# Fitting a minibinder to a nucleotidyl transferase domain protein

The surface covered by the binder runs from the target's N-terminal helix, past an acidic loop and a short strand, to a second helix. The target is a polymerase nucleotidyl transferase domain-containing protein from Thermoproteaceae, and the 64-residue minibinder meets it with two helices joined by a loop. All structures and outcomes here are computed predictions, untested by experiment.

Target sequence: MSREFIELLKRKAEERERIIKNLDDYLMRIKEAARELDPKARVVLFGSFARGNPRPDSDIDILVITDAWRKAEMIVHISERVGGVGIFEIHVATTEEYENWYMQFIDAYREV

Starting binder: KLSEKTKRYLKKLIEERKELIEIGKRIPKDFSPEEKEEHKYLVNKLNRKYVRRVFNIIELALKQ

Computed backbone of the complex, before any changes:
Amino acid sequence: MSREFIELLKRKAEERERIIKNLDDYLMRIKEAARELDPKARVVLFGSFARGNPRPDSDIDILVITDAWRKAEMIVHISERVGGVGIFEIHVATTEEYENWYMQFIDAYREV
Amino acid sequence: KLSEKTKRYLKKLIEERKELIEIGKRIPKDFSPEEKEEHKYLVNKLNRKYVRRVFNIIELALKQ
């Protein structure tokens, strides 16, 4: 029996449940982490969680809007502070990219 | 090109993925064919999430 895999799945499920149960707190933590690098950063929840119809395995879609910081470093910084690998799907965009691209495709969102 | 913080985080993700793959190779012998396929599916799904995060970070770093 793959007890190790069952335990891994349990840990991932518990992490996901904790994040979803405390989603507003985690969203604020993401924004705080982003603003440590860029005080003007904005954070937007979008996708199925913003629509209110997530599936059991849906990612939590997060857009970080920043004009002042390197996108890769922003993702890494946020991820180290809040965890959630495989649970959060973190996107980073400039203000221009958000207004010109993301706004056209986002049907439901909540700015944090 | 890559900051030390980014390299460290990527290394952590790669090691976690490596552990997942090793755990995933150990499919219980008493699993039915359906259970074996579900096991492989779940391992691959988690693997893709790690690969996706690593690729996104690398791709963004190369564009900076």

Each step changes binder residues in the current lead, the best design so far.

## The target's N-terminus and second helix

Problem 1. Loop residue F31 has no steady contact with the target. What does F31D do to predicted affinity?

Solution. It raises it, and F31D is carried forward. D31 hydrogen-bonds to the backbone of target M1, which a phenyl ring cannot do, and probably helps anchor the loop. Elsewhere, binder L46 gains packing on target F5 and K12, while contacts around target V85 rearrange.

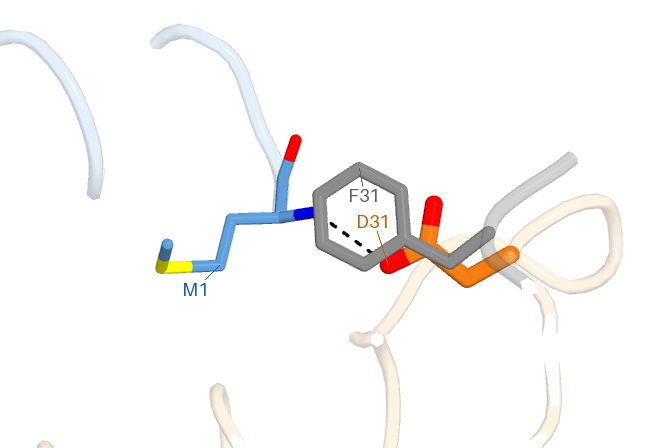
F31D beside target M1, with the old side chain gray, the new one orange and the target blue. Only one of the repeated predictions is pictured each time, with dashes for its possible hydrogen bonds; the discussion ignores those that don't recur across predictions.

Problem 2. Binder K5 touches target V76, hydrogen-bonds to H77 and salt-bridges to E80. Binder D31 bonds to target M1, and L60 rests on target K71 and A72. Does K5A+D31F+L60D leave binding intact?

Solution. No, predicted binding is far worse, with no reliable placement of the binder. Alanine cannot make lysine's polar bonds, the loop loses its hydrogen-bonding group, and aspartate brings charge to a packing site. Any of these may contribute.

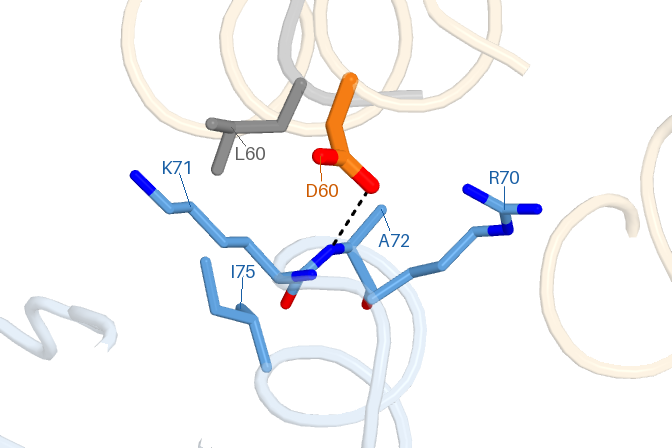
L60D with target R70, K71, A72 and I75.

Problem 3. Binder H39 lies against target M1 and F5, and L60 against target K71 and A72. The terminal Q64 touches target R70 and bonds to the backbone of K71 and A72. What would you expect from H39M+L60E+Q64Y?

Solution. Expect much weaker binding. M39 keeps the same partners and E60 adds target I75, but Y64 only leans on target K71. The lost backbone hydrogen bonds and the charge at position 60 are both plausible causes.

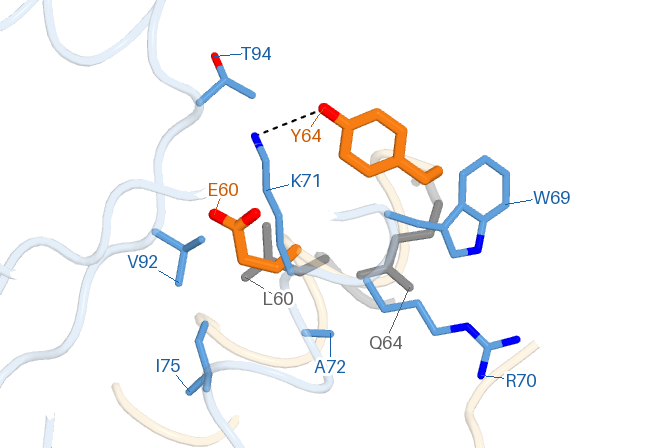
L60E and Q64Y near target R70, K71, A72 and I75.

Problem 4. On the binder's first helix, Y9 covers target V76, S79 and E80, and I23 meets target E4 and F5. On its second, A61 grazes target A72. What does Y9R+I23W+A61T do to affinity?

Solution. Predicted affinity falls sharply, and no dependable bound arrangement emerges. Losing the aromatic ring at position 9 or crowding position 23 could be responsible, but the changes are not separated.

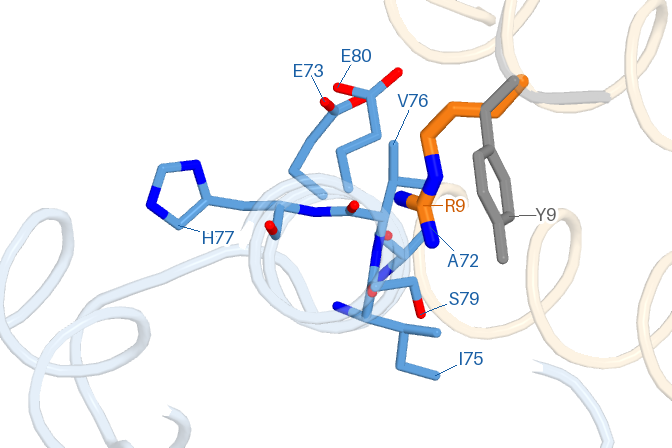
Y9R, laid onto the earlier design's pose, near target V76, S79 and E80.

## The N-terminal helix, the strand and their neighbours

Problem 5. Binder K5 engages target V76, H77 and E80, I23 touches target E4 and F5, and H39 touches target M1 and F5. Does K5R+I23K+H39T leave binding intact?

Solution. Yes, predicted binding improves, and all three changes join the current lead. R5 keeps both polar bonds and adds packing on target H77. K23 retains its packing and bonds through its backbone to target S2, despite sitting near the like charge of target R11. T39 still meets target F5, and binder Y50 gains a hydrogen bond to target K12. The added bonds may explain the gain, though no single change can be credited.

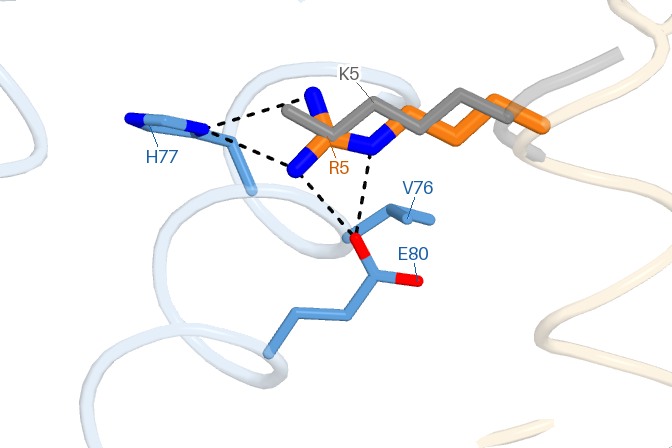
K5R with target V76, H77 and E80.

Problem 6. Binder L20 only brushes target F5 and L8, L42 sits against target F5, and R53 hydrogen-bonds to target S79 and the F88 backbone. What would you expect from L20I+L42I+R53K?

Solution. Expect stronger binding, probably; this becomes the current lead. I20 settles against target L8 and K12, and I42 reaches target L9 as well as F5. K53 keeps the backbone bond and trades target S79 for a salt bridge to E89 on the strand. Binder E19 also gains target L8 and a salt bridge to R11. Closer hydrophobic fit and better charge pairing may both help.

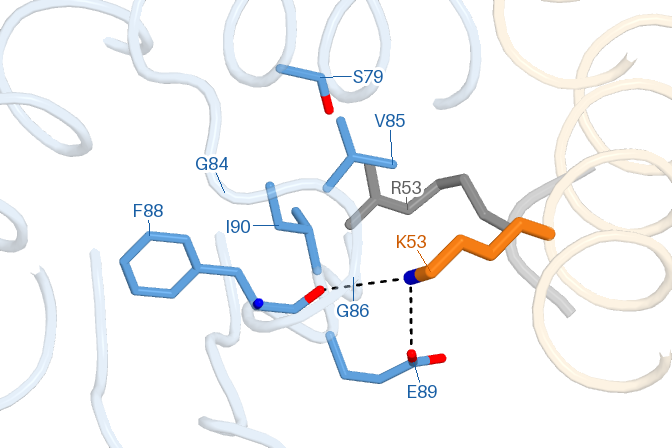
R53K near target S79, F88 and E89.

Problem 7. Binder T6 touches target V76, K23 contacts target S2, E4, F5 and L8, and D31 bonds to target M1. What does T6K+K23E+D31P do to affinity?

Solution. It greatly lowers predicted affinity and leaves the binder's position uncertain. Glutamate might be repelled by target E4, proline cannot supply aspartate's hydrogen bond, and lysine may fit poorly at position 6.

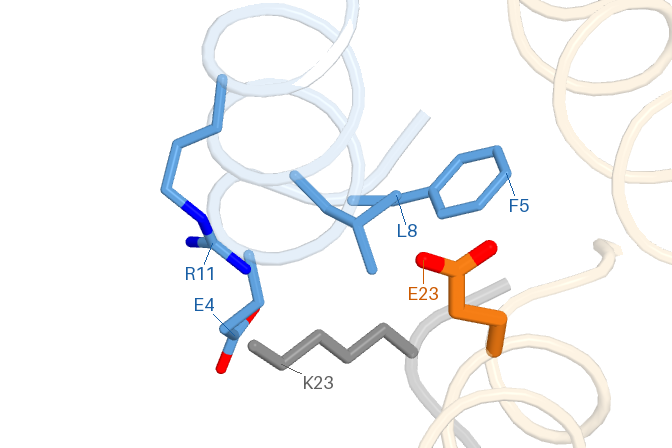
K23E, laid onto the earlier design's pose, with target E4, F5, L8 and R11.

Problem 8. Binder T6, early in the first helix, rests on target V76. Does T6I leave binding intact?

Solution. Yes, predicted binding is essentially untouched, and the current lead stays. I6 contacts target A72 and E73 instead, apparently an even exchange of packing.

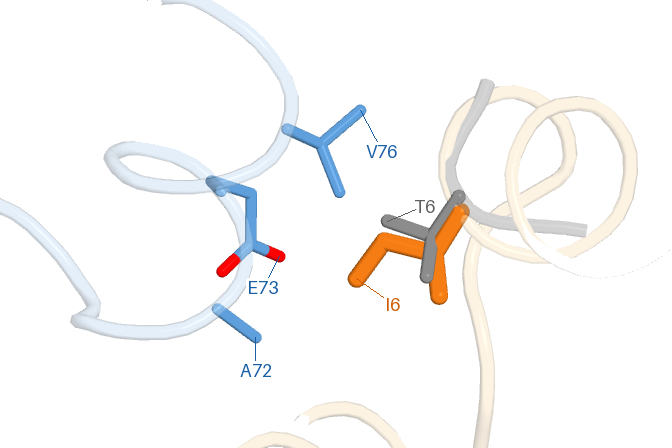
T6I with target A72, E73 and V76.

## Along the binder's helices and loop

Problem 9. K63, at the end of the binder's second helix, makes no lasting target contact. What would you expect from K63N?

Solution. Expect roughly unchanged binding. N63 finds no partner either, which likely explains why removing the charge matters little. The change is not kept.

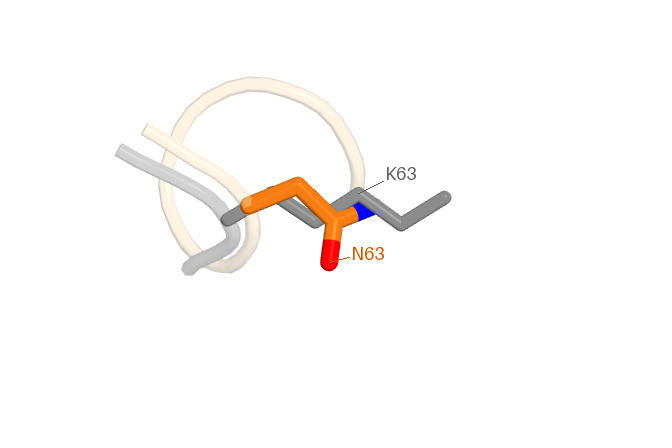
K63N, with no target residue close enough to draw.

Problem 10. Binder R26, in the loop, forms a salt bridge with target E4. What does R26F do to affinity?

Solution. Predicted affinity stays about level, and R26 remains. F26 loses the bridge and only skims target S2, suggesting that this charge pair contributes little overall.

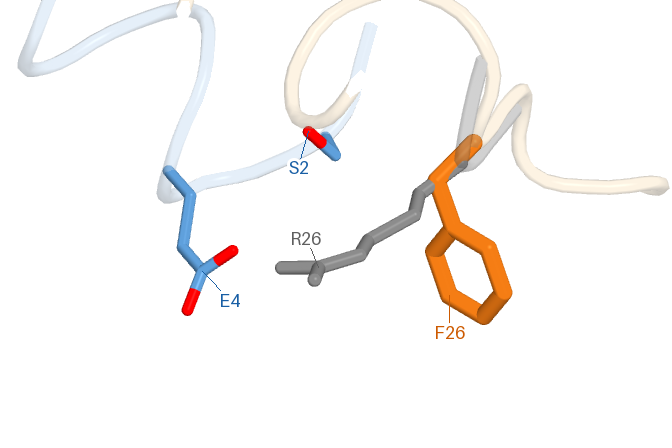
R26F with target S2 and E4.

Problem 11. V54, in the binder's second helix, has no steady partner on the target. Does V54I leave binding intact?

Solution. Yes, modelled binding hardly shifts. I54 also stays clear of the target, so its extra carbon presumably adds nothing to the interface. The current lead stands.

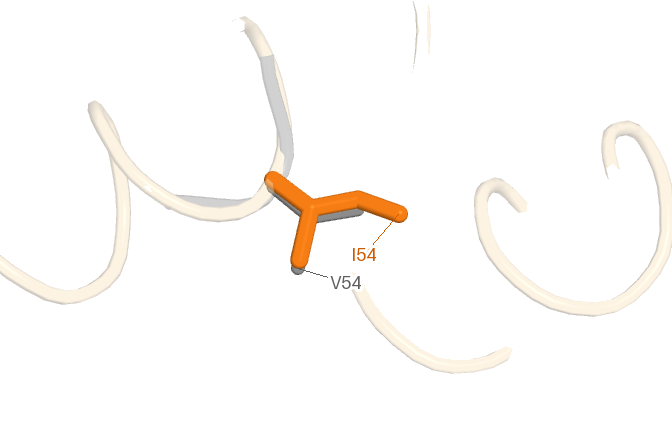
V54I, with no target residue near enough to show.

Problem 12. Binder K23 lies on target E4, F5 and L8, near R11, and its backbone bonds to target S2. What would you expect from K23V?

Solution. Expect similar binding, so K23 stays. V23 keeps only target E4 and F5, and binder E19 loses target L8 and R11. Relief of the repulsion between positive charges may offset these losses.

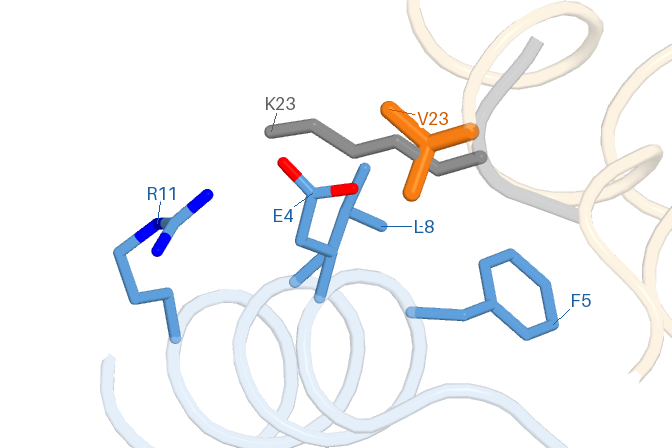
K23V with target E4, F5, L8 and R11.

Problem 13. The binder's helical residues K12, K40 and F55 all lack steady target contacts. What does K12L+K40I+F55L do to affinity?

Solution. It leaves predicted affinity about the same and is not kept. None of the replacements engages the target, the likely reason. Binder Y9 gains a hydrogen bond to target S79 and contact with V85, without evident benefit.

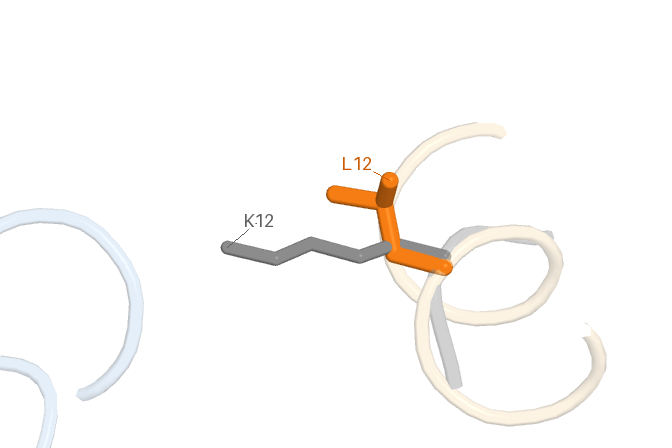
Binder change K12L, with no target residue close enough to draw.

## Both target helices and the acidic loop

Problem 14. Binder T6 touches target V76, I20 touches target L8 and K12, and I42 touches target F5 and L9. Does T6I+I20V+I42L leave binding intact?

Solution. Yes, predicted binding is much the same, and the current lead holds. I6 again shifts to target A72 and E73, V20 keeps only target L8, and L42 only target F5. Binder L46 picks up target K12, perhaps compensating. This patch seems to accept several aliphatic shapes.

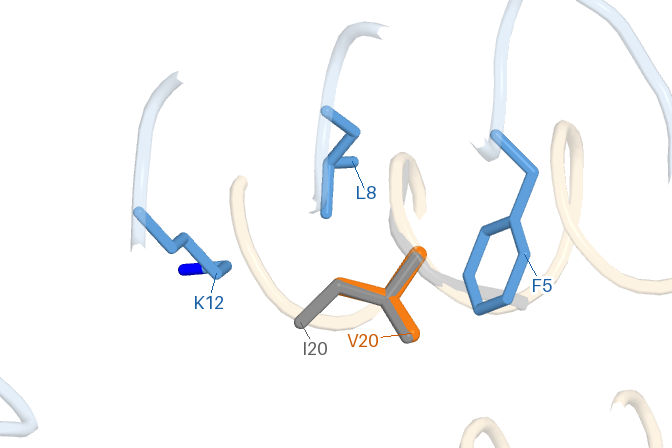
I20V with target F5, L8 and K12.

Problem 15. Binder Y9 spans target V76, S79 and E80, D31 bonds to target M1, and Q64 touches target R70 and bonds to the A72 backbone. What would you expect from Y9A+D31K+Q64W?

Solution. Expect far weaker binding; the changes are dropped. A9 reaches only target V76, K31 scarcely meets target M1, and W64 keeps target R70 without the backbone bond. Reduced packing and lost hydrogen bonds probably share the blame.

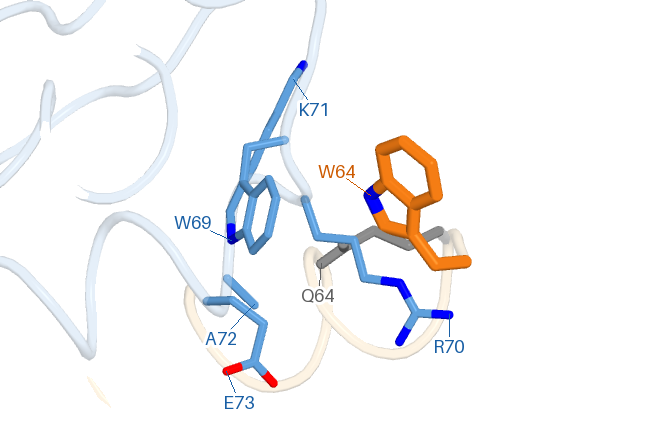
Q64W near target R70, K71 and A72.

Problem 16. Binder I20 meets target L8 and K12, and R26 pairs with target E4. Binder K49, in the second helix, salt-bridges to target D59 and bonds to the G86 backbone. What does I20M+R26H+K49L do to affinity?

Solution. Predicted affinity drops steeply, and the current lead stays. M20 keeps only target L8, H26 bonds backbone to backbone with target M1, and binder E19 loses its contacts. L49 still touches target G86 but makes neither polar bond. Since positions 20 and 26 tolerate other replacements, K49L is the likeliest cause, though it is never tried alone.

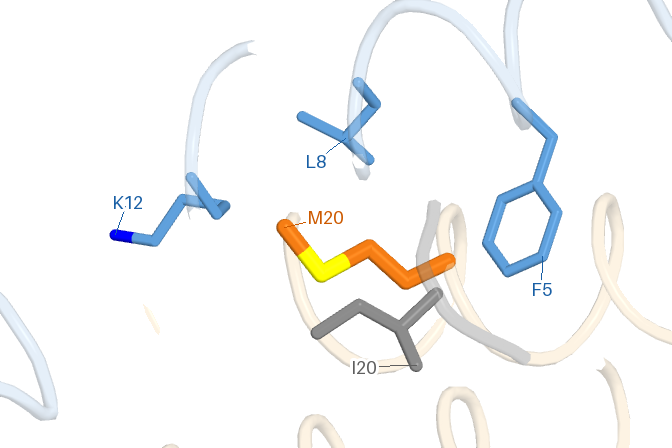
I20M with target F5, L8 and K12.

## The whole interface

The best design is the lead from step 6, F31D+K5R+I23K+H39T+L20I+L42I+R53K, predicted to bind far better than the start.

Final binder: KLSERTKRYLKKLIEERKEIIEKGKRIPKDDSPEEKEETKYIVNKLNRKYVRKVFNIIELALKQ

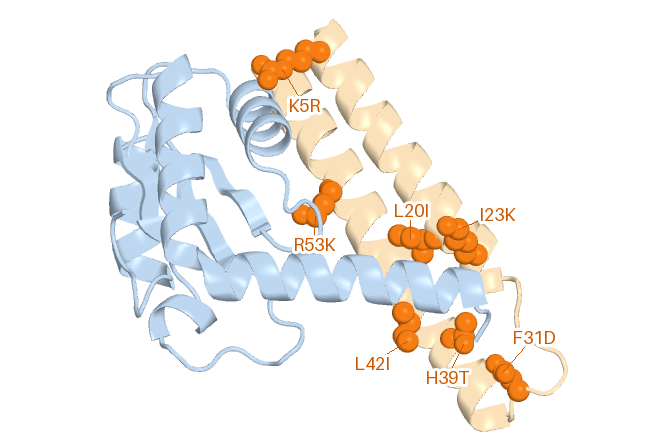
The final complex, with the target pale blue, the binder pale orange and side chains that differ from the start as orange spheres.

Along the target's N-terminal helix, the predictions favor aliphatic side chains at binder positions 20, 42 and 43, covering target F5, L8 and L9. Lysine or valine suits position 23, and aspartate at 31 reaches the backbone of target M1, the only gain traced to a single change.

Opposite the target's acidic residues, they favor positive charges: binder R5, K45, K49 and K53 pair with target E80, D57, D59 and E89, respectively. On the target's second helix, they favor tyrosine at binder position 9, nonpolar side chains at 57 and 60, and a glutamine at 64 that can bond to the backbone.

Changes away from the interface bring little, unless they create a contact. The warnings all come from combined changes, but the predictions argue against acids at binder positions 23 and 60, large aromatics at 23 and 64, losing the ring at 9, and removing the polar groups at 5, 31 and 49.